Engineer: An aspartate in a target loop, met by tyrosines from neighbouring binder helices, marks this site on Immunity protein 22 from Alysiella filiformis.

The target sequence is MLLTDVSKRMVAIWLGTCDRDSEAELQYMNKTGKRKSQLSKDLNSPIDLDLFLWQTTDNDEILPVEQLVKQLHCDYDVDEIVRVAKEKGVLAGNRMFSYHFSEFTENEPNKSYCGLTFIGNFKMF

The starting 67-residue minibinder is ETAEEILRRAMPSGYGQELYHLIYRLKEEFGLSEEEVRALLQLYYDFIRRRVRRRERRDEDDDDDDD

The two are predicted to dock like this:
Amino acid sequence: MLLTDVSKRMVAIWLGTCDRDSEAELQYMNKTGKRKSQLSKDLNSPIDLDLFLWQTTDNDEILPVEQLVKQLHCDYDVDEIVRVAKEKGVLAGNRMFSYHFSEFTENEPNKSYCGLTFIGNFKMF
Amino acid sequence: ETAEEILRRAMPSGYGQELYHLIYRLKEEFGLSEEEVRALLQLYYDFIRRRVRRRERRDEDDDDDDD
Repeated sequence: MLLTDVSKRMVAIWLGTCDRDSEAELQYMNKTGKRKSQLSKDLNSPIDLDLFLWQTTDNDEILPVEQLVKQLHCDYDVDEIVRVAKEKGVLAGNRMFSYHFSEFTENEPNKSYCGLTFIGNFKMF
Repeated sequence: ETAEEILRRAMPSGYGQELYHLIYRLKEEFGLSEEEVRALLQLYYDFIRRRVRRRERRDEDDDDDDD
């Protein structure tokens, strides 16, 4: 469940490796013809494009998670994000999703989001 | 022209993701310190917060995306 509160400085983070080709990934995240995206269904929330950030590595290169977070210009607590990612078994990837001013609570542990894993909720600067 | 002026000019017509990426492009182009980037991010977050609040206060439109 995604809870958005612009008065709180929280961000929800996903990391991992995309499990589909580029066209299918775009369809996962984007609406087509007024229908909800699968991302919206997985988060049980409309997707606010002002708050949702989708980042990829150059040429879909899979990087160790330390490099992945740093290369994608994460301005949050990079060390804490990496620590939690490793605890969840995410050691490498080519994607990072973030949802600003929001907290996410999973109903299903270890659910896959287009191949990504929900890492946690972190404080923003 | 300063990095702040460029960001402010872009904010009224940009999407959140575009503005976030612009800040990091400005960091590289102007050689900004972490403190300077943080200041730009505060401007961006304040703008996004206000934009979201304005949407929440408007009369509810028929949003085809809600079932």

Analyst: That is target Asp75, hydrogen-bonded to binder Tyr20 in helix 2 and Tyr45 in helix 3. All structures and binding effects here are computed, not measured, and may be mistaken.

Engineer: Binder Arg49, in helix 3, rests against target Val6, near the like-charged Arg9. Does R49Y reduce affinity?

Analyst: Yes, predicted affinity decreases. Tyrosine keeps the Val6 contact and removes the apparent repulsion, so the contacts don't explain the loss. The starting design remains the parent.

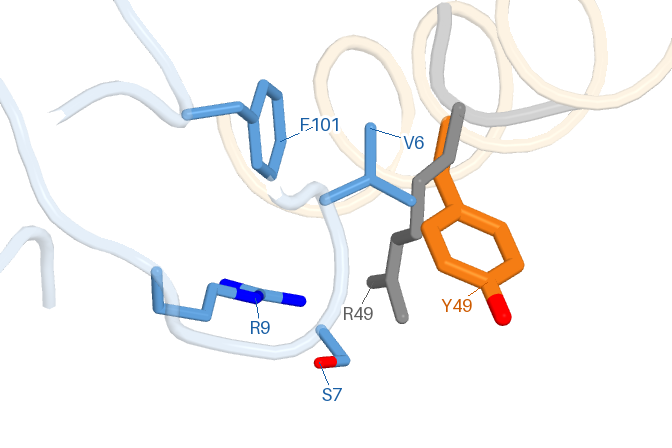
R49Y near target Val6, Arg9 and Phe101, with the old side chain gray, the new one orange and target residues blue. These views use one predicted model apiece and draw its polar contacts as dashes; the text counts only contacts that most of the models share.

Engineer: Binder Tyr44, also in helix 3, only grazes target Asp50 and His100. Does Y44R compromise recognition?

Analyst: Yes, modelled recognition suffers. Arginine is just as peripheral, but binder Tyr20 loses its hydrogen bond to target Asp75, Leu41 its contact with that aspartate, and Gln42 its bond to target Phe125. Tyr44 may support the interface indirectly.

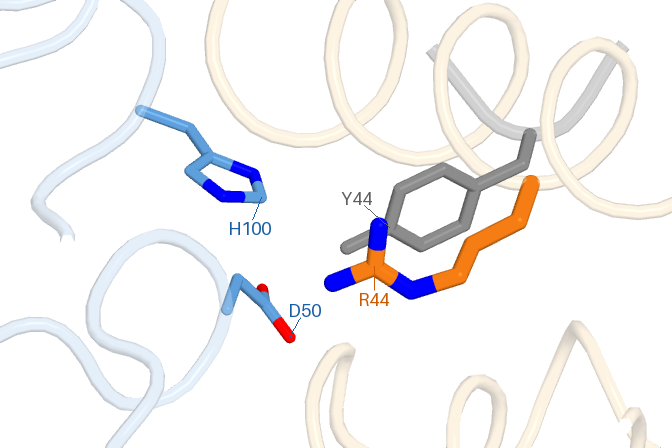
Y44R beside target Asp50 and His100.

Engineer: Binder Tyr15, in a loop, brushes target Asp50, and Arg53 in helix 3 leans on target Val6. Does Y15F/Y44H/R53H weaken binding?

Analyst: It is predicted to. Phe15 reaches target Leu49, but His44 has no steady contact, His53 hardly reaches Val6, and binder Tyr20 leaves target His100. No single replacement can be blamed.

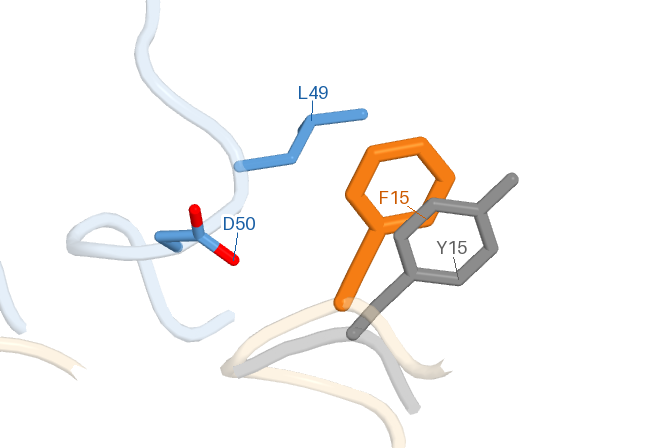
Y15F with target Leu49 and Asp50.

Engineer: Besides bonding to Asp75, binder Tyr20 lies against target Leu53 and His100. Is Y15W/Y20Q/R53E expected to bind less well than the parent?

Analyst: Yes, weaker binding is predicted, and no reliable binding arrangement emerges. Losing the Tyr20 ring is a plausible cause, though the other replacements may contribute.

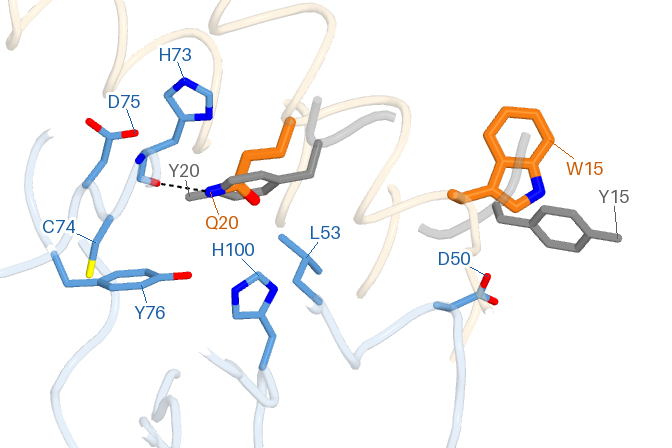
Y20Q and Y15W near target Asp50, Leu53, Asp75 and His100.

Engineer: Tell me whether Y15N, replacing only that tyrosine at the edge of target Asp50, gains or loses affinity.

Analyst: It gains predicted affinity and becomes the parent. Asn15 settles against target Leu49, and binder Gly16 gains a backbone-to-backbone hydrogen bond with that leucine. A small polar residue probably lets the main chains approach each other.

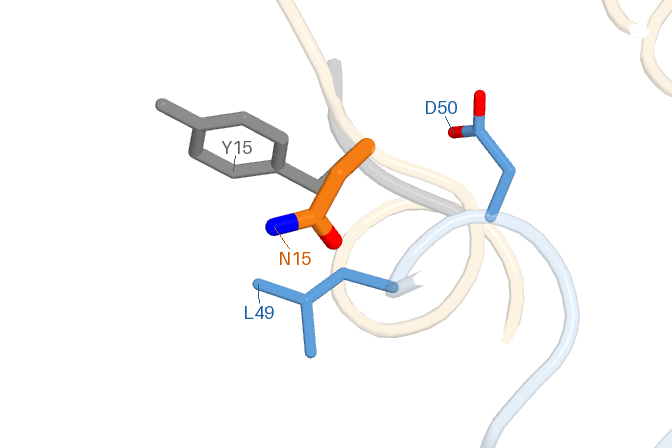
Y15N with target Leu49 and Asp50.

Engineer: Binder Tyr20 now hydrogen-bonds to target His73 and Asp75, Gln42 in helix 3 to target Arg9, and Arg49 to the backbone of target Val6. Does Y20I/Q42E/R49V reduce affinity?

Analyst: Yes, computed affinity falls. Glu42 forms a salt bridge with Arg9, and Val49 touches target Val6 and Phe101. But Ile20 keeps only target Leu53, and the hydrogen bonds from binder positions 20 and 49 disappear, which may outweigh the gains.

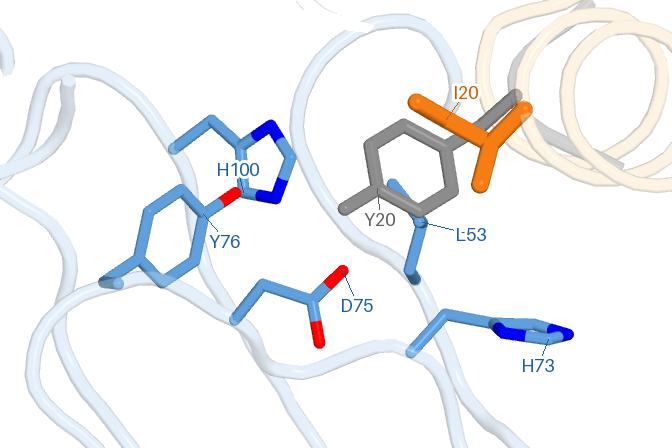
Y20I among target Leu53, His73, Asp75 and His100.

Engineer: Binder Asn15 sits against target Leu49. Does N15L compromise recognition?

Analyst: Yes, in the model it does. The binder shifts, Leu15 bonds through its backbone to target Asp50, and binder Met11 and Pro12 find hydrophobic contacts. Binder Gly16 and Gln17 lose their backbone bonds to Leu49, and Gln17 its bond to target Trp54. That pairing apparently matters more than the added packing.

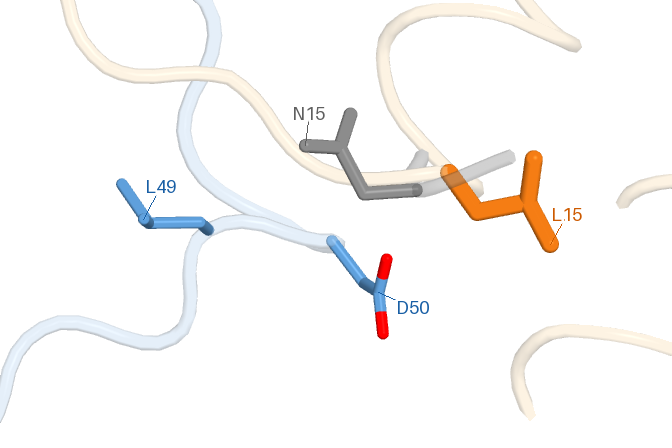
N15L with target Leu49 and Asp50.

Engineer: Binder Asp63, in the acidic tail, has no lasting target contact. Does D63R weaken binding?

Analyst: No, predicted binding looks unaffected. Arginine finds no partner either, so the charge seems to matter little. The parent stays.

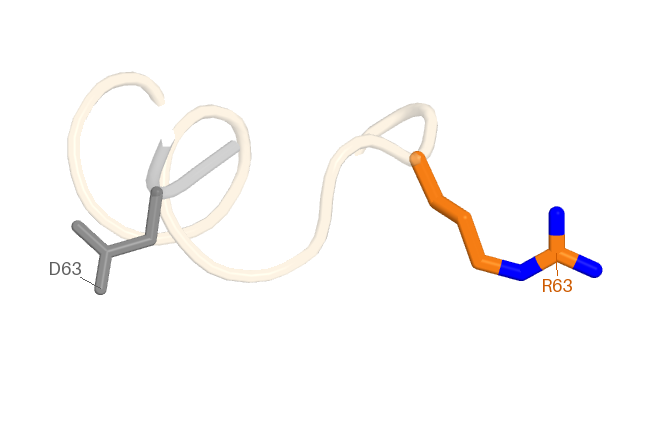
D63R, with the old binder laid onto the new pose and no target residue close enough to draw.

Engineer: Binder Asn15 still touches target Leu49, while in helix 3 Val37 skims target Cys74 and Ile48 presses against target Asp50. Is N15Q/V37T/I48V predicted to bind less well?

Analyst: Yes, weaker binding is expected. Thr37 engages Cys74, binder Tyr24 bonds to that cysteine's backbone, and Val48 keeps the Asp50 contact. However, Gln15 only brushes Leu49 and Asp50, and the backbone pairing with Leu49 goes again. The longer amide may fit poorly, though it isn't isolated here.

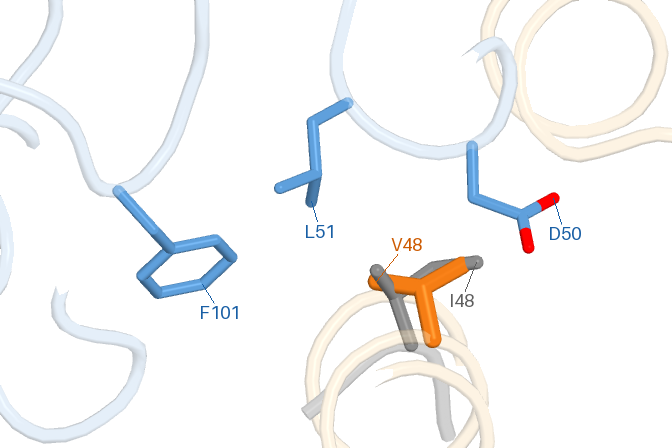
I48V near target Asp50, Leu51 and Phe101.

Engineer: Binder Gln17, in helix 2, touches target Leu53 and bonds to the backbones of Leu49 and Trp54, while Arg49 and Arg53 cover target Val6. Tell me whether Q17I/R49Y/R53Y gains or loses affinity.

Analyst: It loses a great deal of predicted affinity and has no dependable placement. Isoleucine's side chain cannot hydrogen-bond, and R49Y is already unfavourable in the starting design, but their shares are unknown.

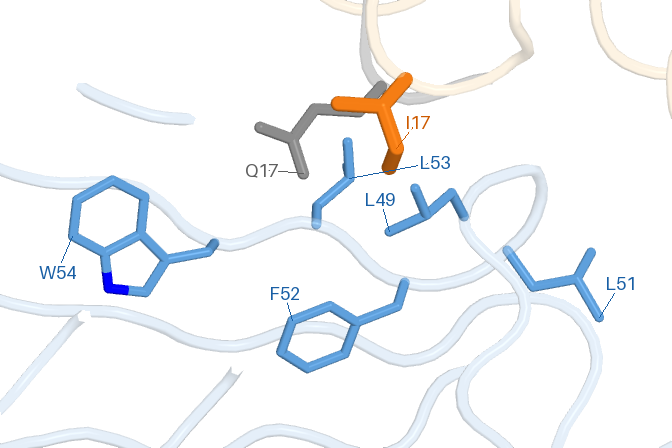
Q17I near target Leu49, Leu53 and Trp54, with the mutant laid onto the parent's pose.

Engineer: Along helix 3, binder Tyr45 bonds to target Asp75 and contacts Phe101 and Met124. Val52 meets target Val6 and Leu51, and Arg55 forms salt bridges with target Asp48 and Asp50. Does Y45L/V52S/R55L reduce affinity?

Analyst: Yes, predicted affinity drops sharply, leaving the docking uncertain. Removing an aromatic hydrogen-bond donor, a hydrophobic contact and a positive charge together probably strips too much from this helix.

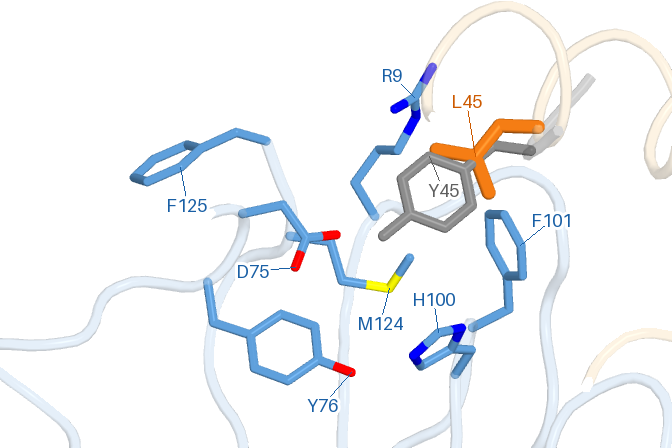
Y45L near target Asp75, Phe101 and Met124, with the mutant laid onto the parent's pose.

Engineer: Binder Glu56, late in helix 3, has no consistent target partner. Does E56R compromise recognition?

Analyst: No, modelled recognition is about the same, and the parent stays. Arg56 reaches target Thr4 and binder Tyr24 meets target His73, while Tyr20 and Tyr45 lose their bonds to target Asp75. Gains and losses may cancel.

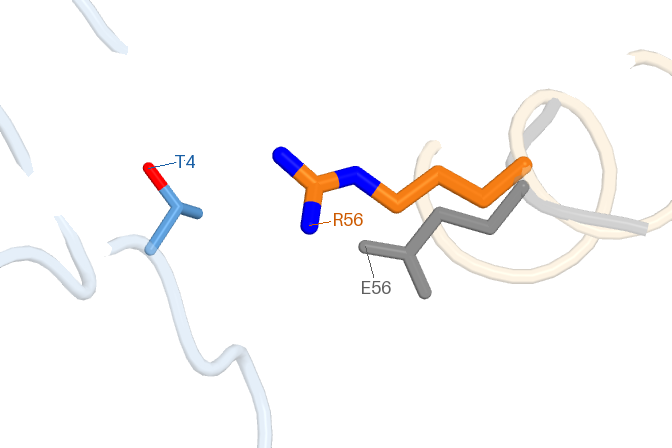
E56R beside target Thr4.

Engineer: Binder Ile48 lies against target Asp50. Does I48H alone weaken binding?

Analyst: Yes, severely in the prediction, with no trustworthy pose. Valine retains that contact in the earlier mutant, so a polar ring may fit badly where a compact aliphatic side chain sits.

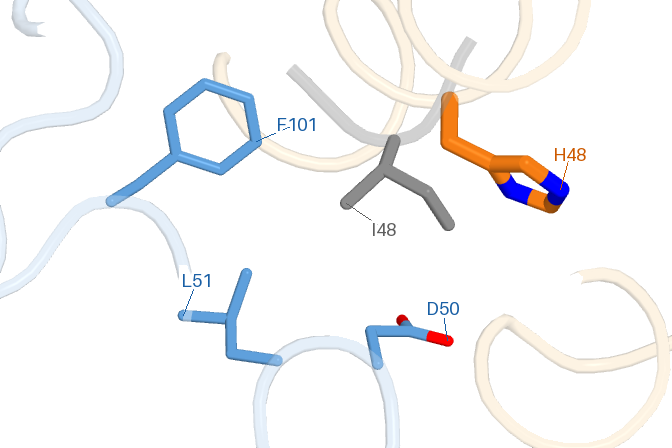
I48H near target Asp50, Leu51 and Phe101, with the mutant laid onto the parent's pose.

Engineer: Binder Arg55 pairs with target Asp48 and Asp50. Would R55E be expected to bind less well?

Analyst: Yes, weaker binding is predicted. Glutamate puts a negative charge beside both aspartates, presumably turning attraction into repulsion.

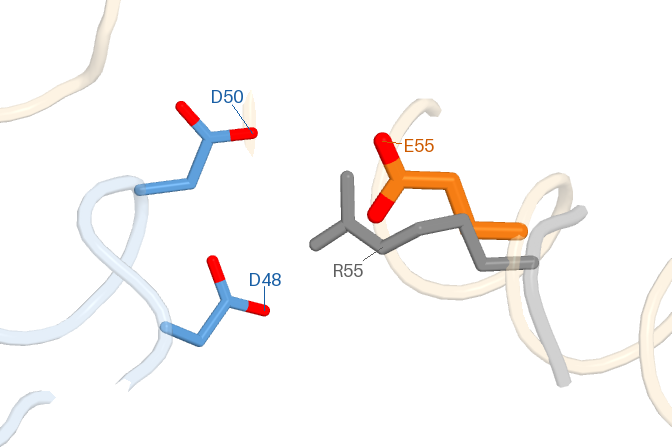
R55E facing target Asp48 and Asp50.

Engineer: Binder Gln17 spans target Leu49, Leu53 and Trp54. Tell me whether Q17S gains or loses affinity.

Analyst: Neither; predicted affinity is about unchanged, so the parent stays. Serine gives up Leu53 and Trp54 but keeps the backbone bond to Leu49, which may be the more important link. Binder Tyr24 also replaces Tyr20 against target His73.

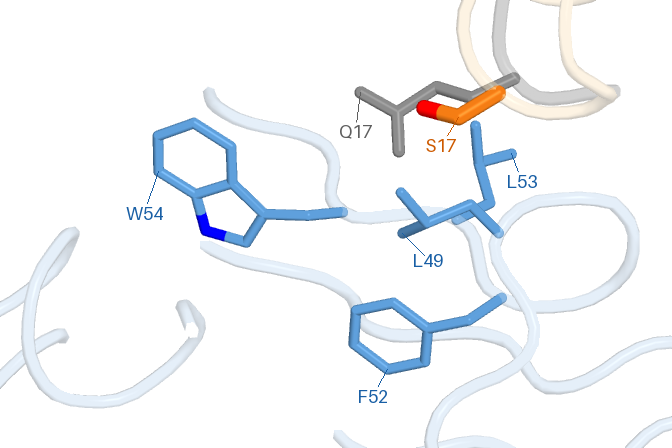
Q17S near target Leu49, Leu53 and Trp54.

Engineer: The parent still has that Gln17, along with Gln42 bonded to target Arg9 and the unengaged Asp63. Does Q17N/Q42E/D63R reduce affinity?

Analyst: No, predicted affinity rises greatly, and this mutant becomes the parent. Asn17 keeps glutamine's contacts, Glu42 forms a salt bridge with Arg9, and Arg63 stays clear of the target. Binder Tyr20 gains target Leu72, and Tyr24 bonds to the backbones of target His73 and Cys74.

The shorter amide may seat helix 2 closer while the charge pair secures helix 3. Neither is isolated, though, and Q42E also appears in an unfavourable combination. D63R alone changes little.

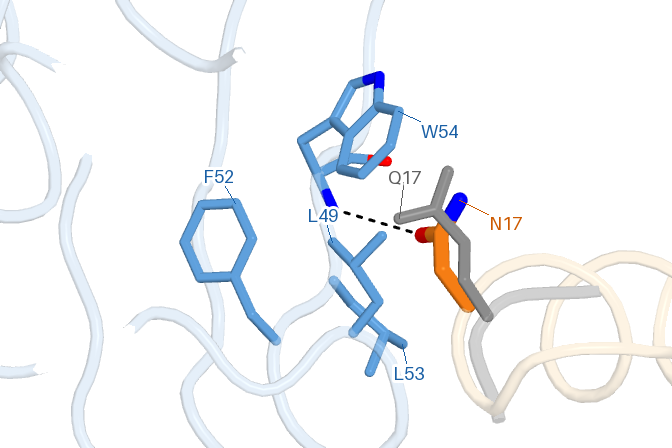
Q17N near target Leu49, Leu53 and Trp54.

Engineer: Which design is best overall?

Analyst: Y15N/Q17N/Q42E/D63R, which is predicted to bind far better than the starting design, with a confidently modelled interface.

Its sequence is ETAEEILRRAMPSGNGNELYHLIYRLKEEFGLSEEEVRALLELYYDFIRRRVRRRERRDEDDRDDDD

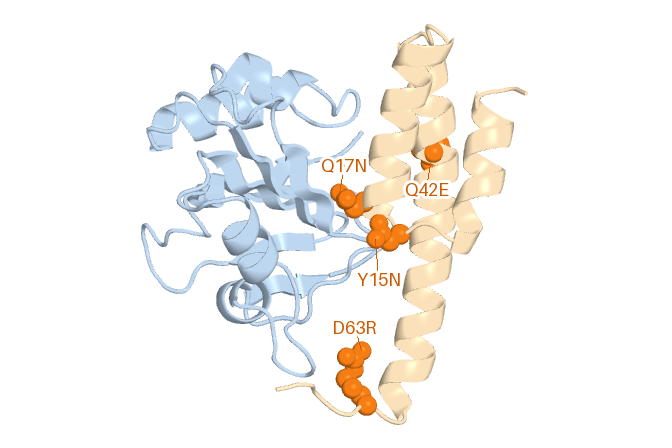
The final complex, with the target pale blue, the binder pale orange and side chains that differ from the start as orange spheres.

Engineer: What does this target want from a binder?

Analyst: The predictions favour small polar residues at binder positions 15 and 17, asparagine in the best design, allowing backbone pairing with target Leu49. Tyrosines at 20, 24 and 45 supply rings and hydrogen bonds around target Leu72 through Asp75, His100 and Phe101, although the evidence for keeping 20 and 45 comes from combined replacements.

Along helix 3, they favour aliphatic Ile48 against target Asp50, Val52 against Val6 and Leu51, a positive charge at 55 for Asp48 and Asp50, and probably a negative one at 42 for Arg9. Binder Tyr44 and Arg49 are worth keeping despite their unpromising contacts.

They disfavour leucine or tyrosine at binder position 15, histidine at 48 and glutamate at 55. Reversing the charge at 56 or 63 makes little predicted difference.